The target is the bifunctional ligase/repressor BirA from the PVC group.

Target sequence: MPWGYPRRWLATTESTNDVARDWALAGAEAGALVVAAQQSRGRGRRARPWQSLPAAGVYASFILRPDWPAAQAPGLAILGAMAAHDALHAAGVPELRVKWPNDVQARGQKICGVLVEPRLGAGRIEFAVVGIGINVAQARGDFPAELQGRVTSCRLQGCQISVDEMLELLVESLRRVVQAPLADVRARWLAAGAREDEPEL

Starting minibinder sequence: SEEEEKRFWMLVKLIFLQQLANNPEYGFDDEYIEFLERWVIDNPDGTFEEMVEYAKENYDDPEATDRLDRILFE

This is the structural model for those sequences.
Amino acid sequence: MPWGYPRRWLATTESTNDVARDWALAGAEAGALVVAAQQSRGRGRRARPWQSLPAAGVYASFILRPDWPAAQAPGLAILGAMAAHDALHAAGVPELRVKWPNDVQARGQKICGVLVEPRLGAGRIEFAVVGIGINVAQARGDFPAELQGRVTSCRLQGCQISVDEMLELLVESLRRVVQAPLADVRARWLAAGAREDEPEL
Amino acid sequence: SEEEEKRFWMLVKLIFLQQLANNPEYGFDDEYIEFLERWVIDNPDGTFEEMVEYAKENYDDPEATDRLDRILFE
Repeated sequence: MPWGYPRRWLATTESTNDVARDWALAGAEAGALVVAAQQSRGRGRRARPWQSLPAAGVYASFILRPDWPAAQAPGLAILGAMAAHDALHAAGVPELRVKWPNDVQARGQKICGVLVEPRLGAGRIEFAVVGIGINVAQARGDFPAELQGRVTSCRLQGCQISVDEMLELLVESLRRVVQAPLADVRARWLAAGAREDEPEL
Repeated sequence: SEEEEKRFWMLVKLIFLQQLANNPEYGFDDEYIEFLERWVIDNPDGTFEEMVEYAKENYDDPEATDRLDRILFE
């Protein structure tokens, strides 16, 4: 199967990472991904039918199976952040910065979050799920009031890219980043702003 | 560049500890993780082996430290 396949398409889910983890446990190969049209925020509430709600962002979880020691699992967060950074850069989003540990910002506002969930055992990575959420088509009013001013989207940054186009940029960027030497990706991660963040305790 | 490399390895270990803390299947409580994070910040060029040894000597939870050792090395 080519990288980025097979794909599972979901109308909604509470977590694409949870679906991808179960799929990886069932034997899905590296490069497979789960994509949701929408991912509910803290799905403790009732789900709504979304027949009129357009997909506004990329909500994707990639299955990776690197032959790495468990101690190298943090490298997957670096790969995910740089893949999202590179996809957003290719889309023309301005003033991108990686904010340690898991975010990408545009003009100081969060545009992407990365959540890596490795399955570790026997000193090795058995597999990992790399979850990436990118805000693409949201207008200002589409964000909850408490997040306005702290989050942004490609649209709000002047980039009129479709969700499907952003997904393909992300898949291609992750493929390239996963195949690059980690030392080269590390250097770009540090240069993209990660070296300037203070760790949160 | 030496200072940048120390900071990089510090950030890597802190990301690892976050990955453990975010997955309840590993069974680490927040106090244990915070204890390790303190050591990592104070010892940015320390190794994972040194982190485990420090926990053995300085934190009274041998089950947690044994579990950490198995995840990293066994």

Every structure and outcome here comes from computational prediction, not measurement.

## Trial 1: R7K and F48G

Problem: The starting design is our first reference, meaning the best design so far. Its R7, in helix 1, hydrogen-bonds to the backbone of target R195 and D197, while F48, in helix 3, rests on target A71. Does R7K with F48G sacrifice predicted binding strength?

Solution: Yes, a great deal of predicted strength is sacrificed. The variant cannot be placed confidently on the target, so its contacts are unknown. Lysine may miss arginine's hydrogen bonds, and glycine may loosen helix 3.

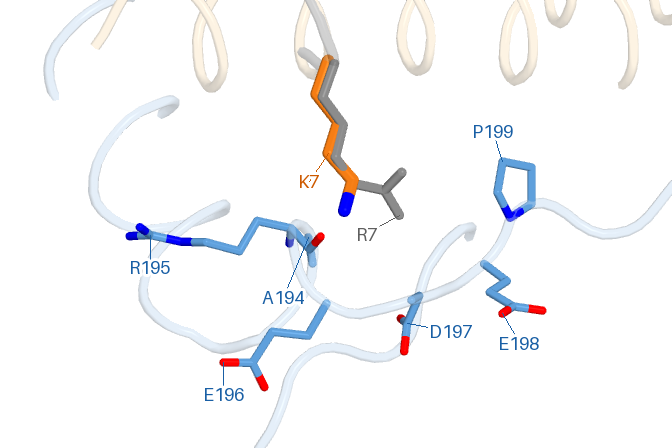
R7K overlaid on the reference pose near target R195 and D197, with the old side chain gray, the new one orange and target residues blue. Throughout, dashed lines are the polar contacts of just the one model drawn; the description keeps to bonds found in a majority of the models.

## Trial 2: L14K and L72V

Problem: Binder L14 (helix 1) lies against target W100 and P199, and binder L72 (helix 4) against target A71. I'm curious: do L14K and L72V leave the target bound more firmly than the reference does in the prediction?

Solution: No, it is predicted to be held less firmly. K14 keeps target W100 but loses P199, and V72 only grazes target A70 and G123. Thinner hydrophobic packing at either site could be responsible.

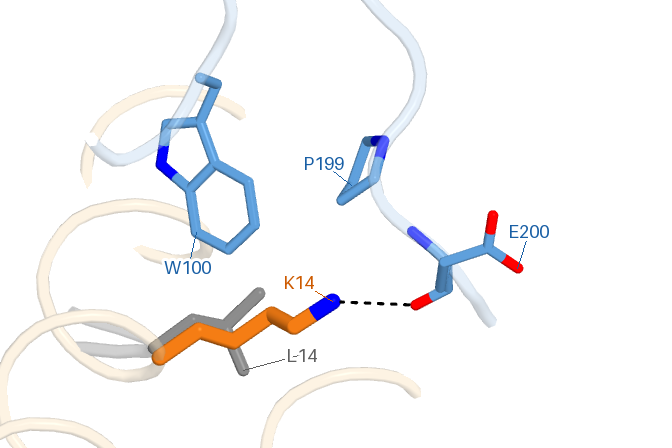
L14K beside target W100, P199 and E200.

## Trial 3: E4Y and L72Y

Problem: Binder E4, early in helix 1, forms a salt bridge with target R195, while binder L72 meets target A71. Is E4Y with L72Y a neutral change for modelled binding?

Solution: No, it is predicted to be very detrimental. Y4 trades the salt bridge for a hydrogen bond. Y72 still reaches target A71, but binder F48 no longer does. The lost charge pair and crowding by the larger ring are both plausible causes.

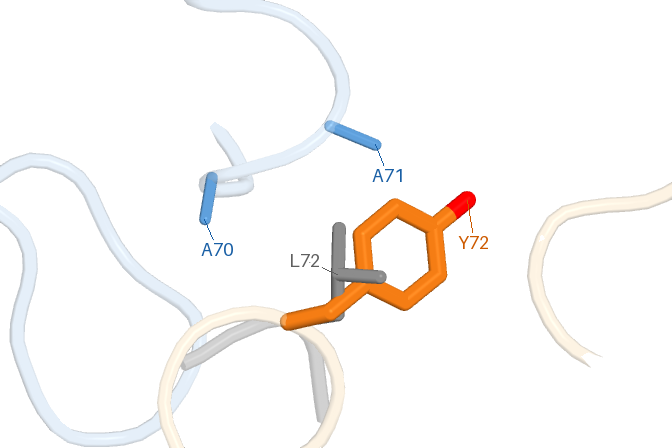
L72Y beside target A70 and A71.

## Trial 4: N23Q

Problem: Binder N23, in the loop after helix 1, only brushes target P118. Does N23Q sacrifice predicted binding strength?

Solution: No, predicted strength improves, and this variant becomes the reference. Q23 packs against target E117 and hydrogen-bonds to the backbone of target P118. One extra methylene probably brings the same amide within reach. Elsewhere, binder E5 gains a salt bridge with target R186.

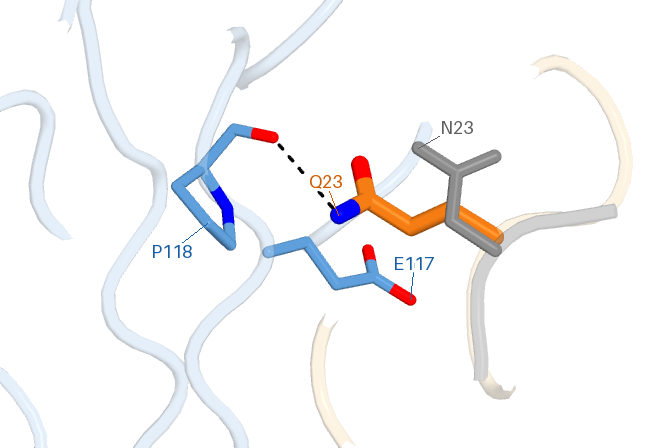
N23Q next to target E117 and P118.

## Trial 5: L11F and V12A

Problem: In binder helix 1, L11 leans on target W100 and V12 on target P74. Would you expect L11F with V12A to hold the target more firmly than the reference?

Solution: No, the computed grip is less firm. F11 spreads over target W100, W189, D197 and P199, and A12 keeps target P74. Binder I41 gains target P199, but binder I15 loses target W100. The ring may displace its neighbor, or alanine may fill too little space.

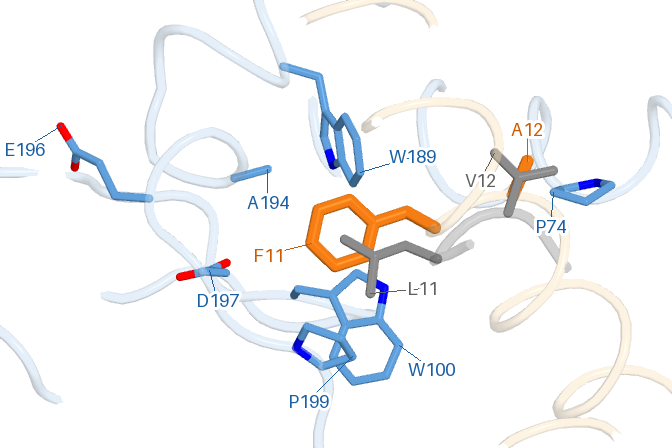
L11F and V12A among target P74, W100, W189, D197 and P199.

## Trial 6: I15W and N22Q

Problem: Further along binder helix 1, I15 contacts target P74 and W100, and N22 contacts target L115. Are I15W and N22Q together neutral as far as predicted binding goes?

Solution: No, predicted binding suffers badly. W15 adds target A73, A77, P101, V116 and P118, while Q22 has no lasting partner. Binder L14 loses target W100, binder Q19 loses its hydrogen bond to target A73, and the binder's E5 salt bridge goes. Tryptophan may be wedging the helix out of place.

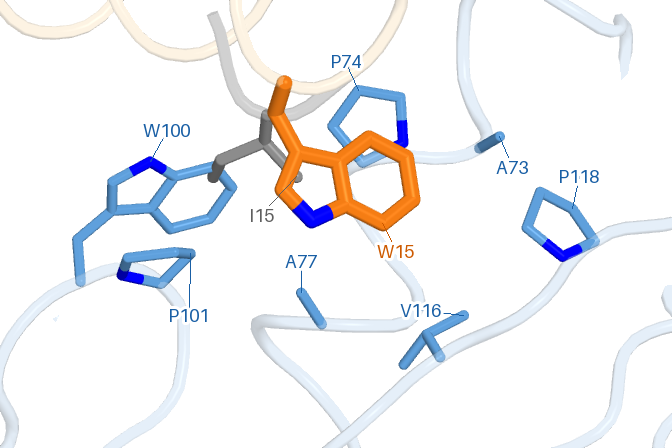
I15W among target A73, P74, W100, P101 and P118.

## Trial 7: E25G and L72F

Problem: Binder loop residue E25 skims target R21, and binder L72 sits on target A71. Does E25G with L72F sacrifice computed binding strength?

Solution: Yes, computed strength falls sharply. G25 makes no stable contact, while F72 covers target A71 and P74. Binder F16 and E37 also gain packing, on target A73 and L201 respectively. These contacts don't explain the drop, though glycine could make the loop too flexible.

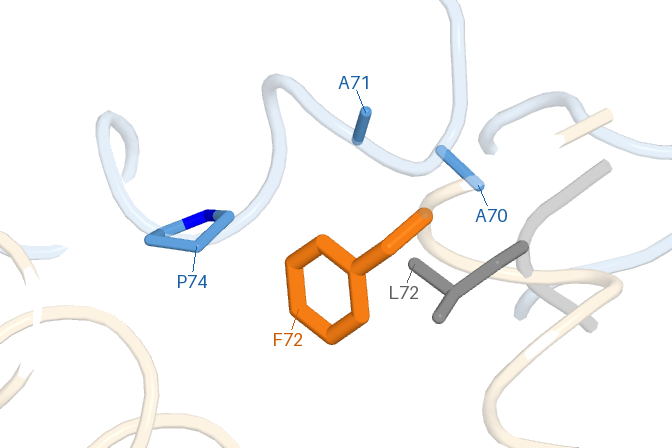
L72F near target A70, A71 and P74.

## Trial 8: E37N

Problem: Binder E37, in helix 2, just reaches target L201. I'd appreciate your guess: is the target predicted to be bound more firmly with E37N?

Solution: No, about as firmly in the prediction, so the reference stays. N37 settles against target L201, but this contact seems to add little.

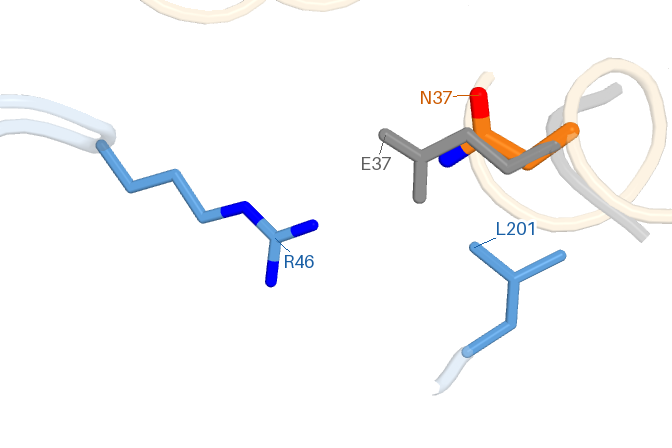
E37N with target R46 and L201.

## Trial 9: F8Q

Problem: Binder F8, in helix 1, nestles among target I78, R186, W189 and L190. Is F8Q a neutral substitution for predicted binding?

Solution: No, the predicted harm is large. Q8 touches target W100 and W189 but gives up the rest of the pocket, and binder E5 loses its salt bridge to target R186. A polar amide is probably a poor replacement for an aromatic ring in such greasy surroundings.

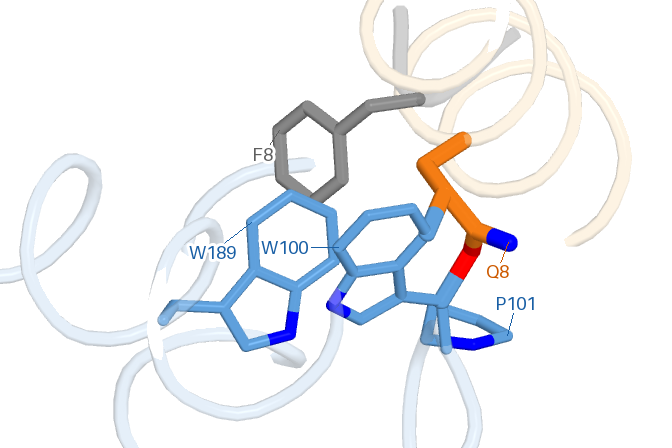
F8Q near target W100, P101 and W189, with the old binder overlaid on the new pose.

## Trial 10: V40A and E74G

Problem: Binder V40, in helix 2, has no consistent contact with the target, and the binder's C-terminal E74 only grazes target A122 and G123. Do V40A and E74G sacrifice predicted binding strength?

Solution: No, predicted strength improves, and both join N23Q in the reference. The new residues engage the target as little as the old ones, although binder E37 now packs against target L201. The contacts offer no clear explanation, and neither substitution can be credited alone.

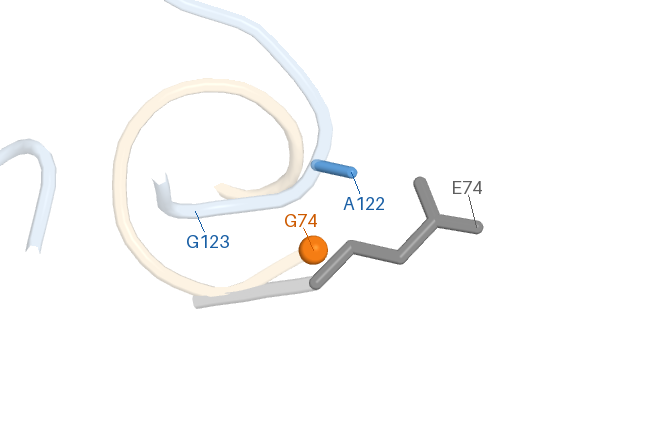
E74G beside target A122 and G123.

## Trial 11: E25D and F48D

Problem: The binder's loop residue E25 lightly touches target R21, and its helix 3 residue F48 covers target A71. Do you think E25D with F48D gives a firmer modelled hold than the reference?

Solution: No, the modelled hold is less firm. D25 has no steady partner, and D48 scarcely reaches target A71. New contacts from binder Q18 and N22 around target R45 and R46 don't compensate. Swapping a hydrophobic ring for a short, charged side chain may be the cost.

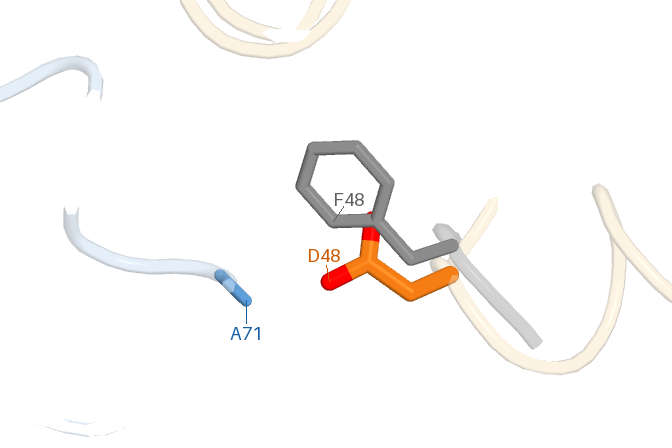
F48D next to target A71.

## Trial 12: D69S

Problem: Binder D69, in helix 4, makes no lasting contact with the target. Is D69S neutral for computed binding?

Solution: Yes, it is predicted to be about neutral, and the reference is unchanged. Serine doesn't engage the target either, which likely explains the indifference.

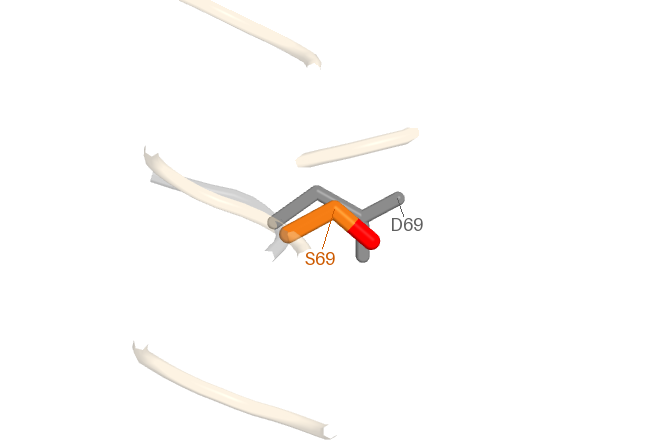
D69S, with no target residue close enough to draw.

## Trial 13: I15K

Problem: In the current reference, binder I15 packs against target P74, W100 and W189. Does I15K sacrifice predicted binding strength?

Solution: Yes, much of the predicted strength is sacrificed. K15 contacts target P74, W100 and P101 and hydrogen-bonds to target N102. Binder F16 gains target A71, but binder L14 and Q19 lose target W100 and A73 respectively. One hydrogen bond probably cannot pay for burying a charge among nonpolar rings.

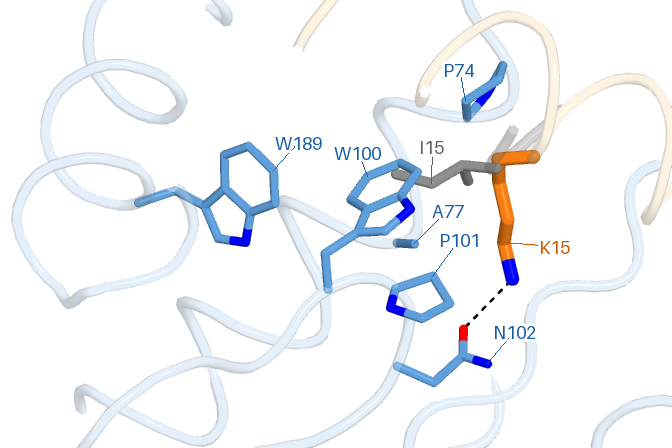
I15K among target P74, W100, P101, N102 and W189.

## Trial 14: Q19M and Q23N

Problem: Binder Q19, in helix 1, touches target A73 and P118 and hydrogen-bonds to the A73 backbone. Binder Q23 holds target E117 and P118. I wonder whether Q19M with Q23N is expected to bind more firmly than the reference?

Solution: No, it is expected to bind about as firmly, and is not kept. M19 lies across target A73, P74, V116 and P118. N23 lets go, and binder R7 loses its hydrogen bond to target D197. Since glutamine beat asparagine in trial 4, methionine may be offsetting a loss.

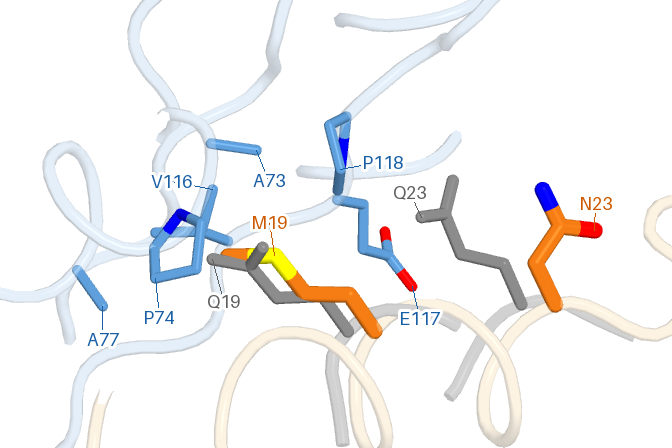
Q19M and Q23N near target A73, P74, V116, E117 and P118.

## Trial 15: I15V and Q23K

Problem: Binder I15 sits among target P74, W100 and W189, while binder Q23 meets target E117 and the P118 backbone. Is I15V with Q23K neutral in predicted binding?

Solution: No, it is computed to be strongly detrimental. V15 reaches only target P74 and P101. K23 forms salt bridges with target D18 and E117 but approaches the positive target R21. Binder R7, M10 and L14 also lose contacts. An underfilled pocket, charge repulsion or both may be to blame.

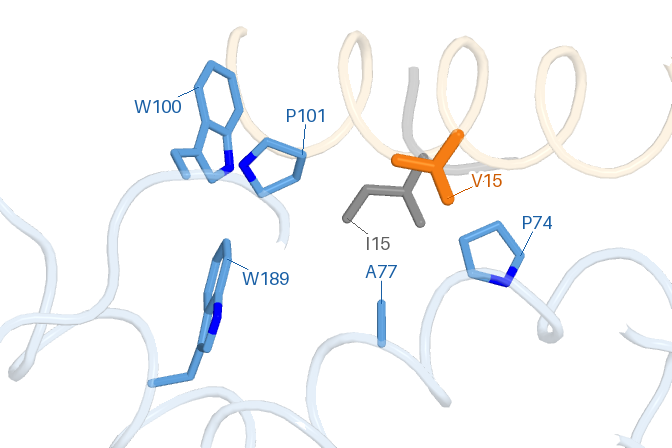
I15V with target P74, W100, P101 and W189.

## Trial 16: Q23E and R70K

Problem: Binder Q23 rests on target E117 and bonds to the P118 backbone, while binder R70, in helix 4, brushes target A122 and G123. Do Q23E and R70K sacrifice modelled binding strength?

Solution: Yes, modelled strength drops. E23 loses its foothold, although K70 makes a backbone hydrogen bond with target G123 and binder E25 gains a salt bridge with target R119. Glutamate cannot donate glutamine's hydrogen bond and may be repelled by target E117.

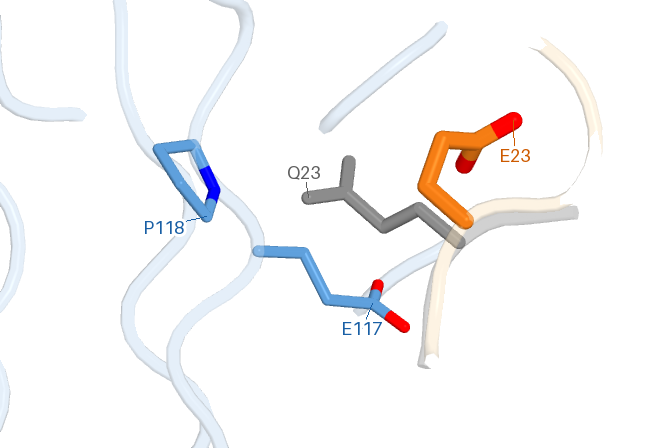
Q23E beside target E117 and P118.

## Trial 17: V12W and Q19M

Problem: In binder helix 1, V12 touches target P74, and Q19 contacts target A73 and P118. What is your guess: do V12W and Q19M give firmer predicted binding than the reference?

Solution: Yes, predicted binding is firmer, and both enter the reference. W12 hydrogen-bonds to the backbone of target A71 and packs against target Q72, P74, G75, I78 and L182. M19 again spans target A73, P74, V116 and P118. Burying more nonpolar surface likely helps, though neither substitution is tested alone.

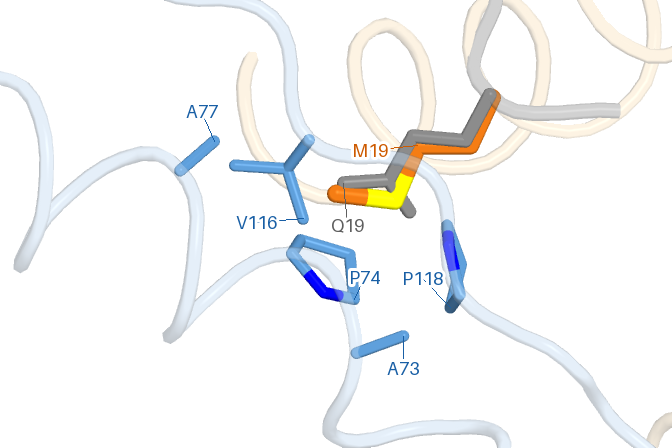
Q19M among target A73, P74, V116 and P118.

## Trial 18: L11M and F73N

Problem: Binder L11 (helix 1) lies against target W100 and W189, and binder F73 (helix 4) skims target G123. Is L11M with F73N a neutral change for predicted binding?

Solution: Yes, the predicted effect is roughly neutral, so the reference stands. Both new residues keep the same partners, and binder Q18 picks up target R45. Methionine, nonpolar and close to leucine in size, seems to do the same job.

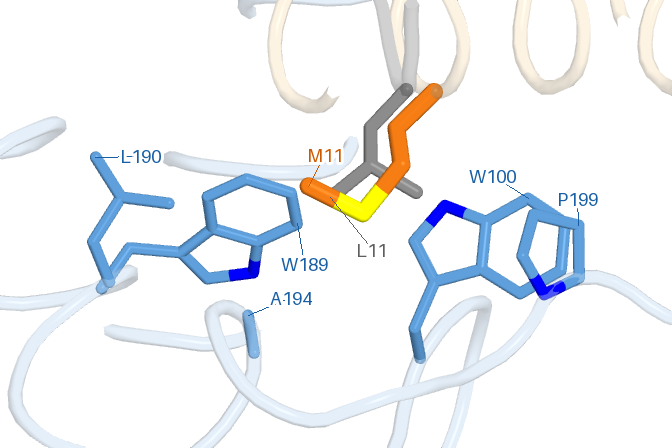
L11M near target W100, W189 and P199.

## The resulting design

The best design overall comes from trial 17. It carries V12W, Q19M, N23Q, V40A and E74G, has a confidently modelled interface, and is predicted to bind far better than the start.

Final sequence: SEEEEKRFWMLWKLIFLQMLANQPEYGFDDEYIEFLERWAIDNPDGTFEEMVEYAKENYDDPEATDRLDRILFG

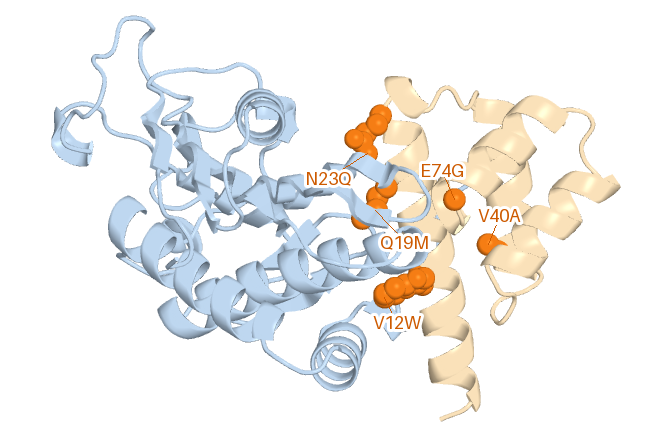
The whole final complex, with the target pale blue, the binder pale orange and side chains that differ from the start as orange spheres.

## What BirA wants from a binder

The predictions favor a hydrophobic face on binder helix 1, fitted to target P74, I78, W100 and W189. The clearest preferences are an aromatic ring at binder position 8 and a medium-sized nonpolar side chain at 15. Tryptophan at 12 and methionine at 19 are favored as a pair, with leucine or methionine at 11 and leucine at 14.

Around that core, the predictions favor glutamine at binder position 23, uncharged and long enough to reach the target's P118 backbone. Paired trials also suggest keeping binder E4 and R7 against target R195, and binder F48 and L72 on target A71.

Avoid polar or charged replacements at binder positions 8 and 15, and be wary of resizing 15 or 72. A side chain that touches more of the target can still belong to a variant predicted to bind worse, so check what its neighbors lose.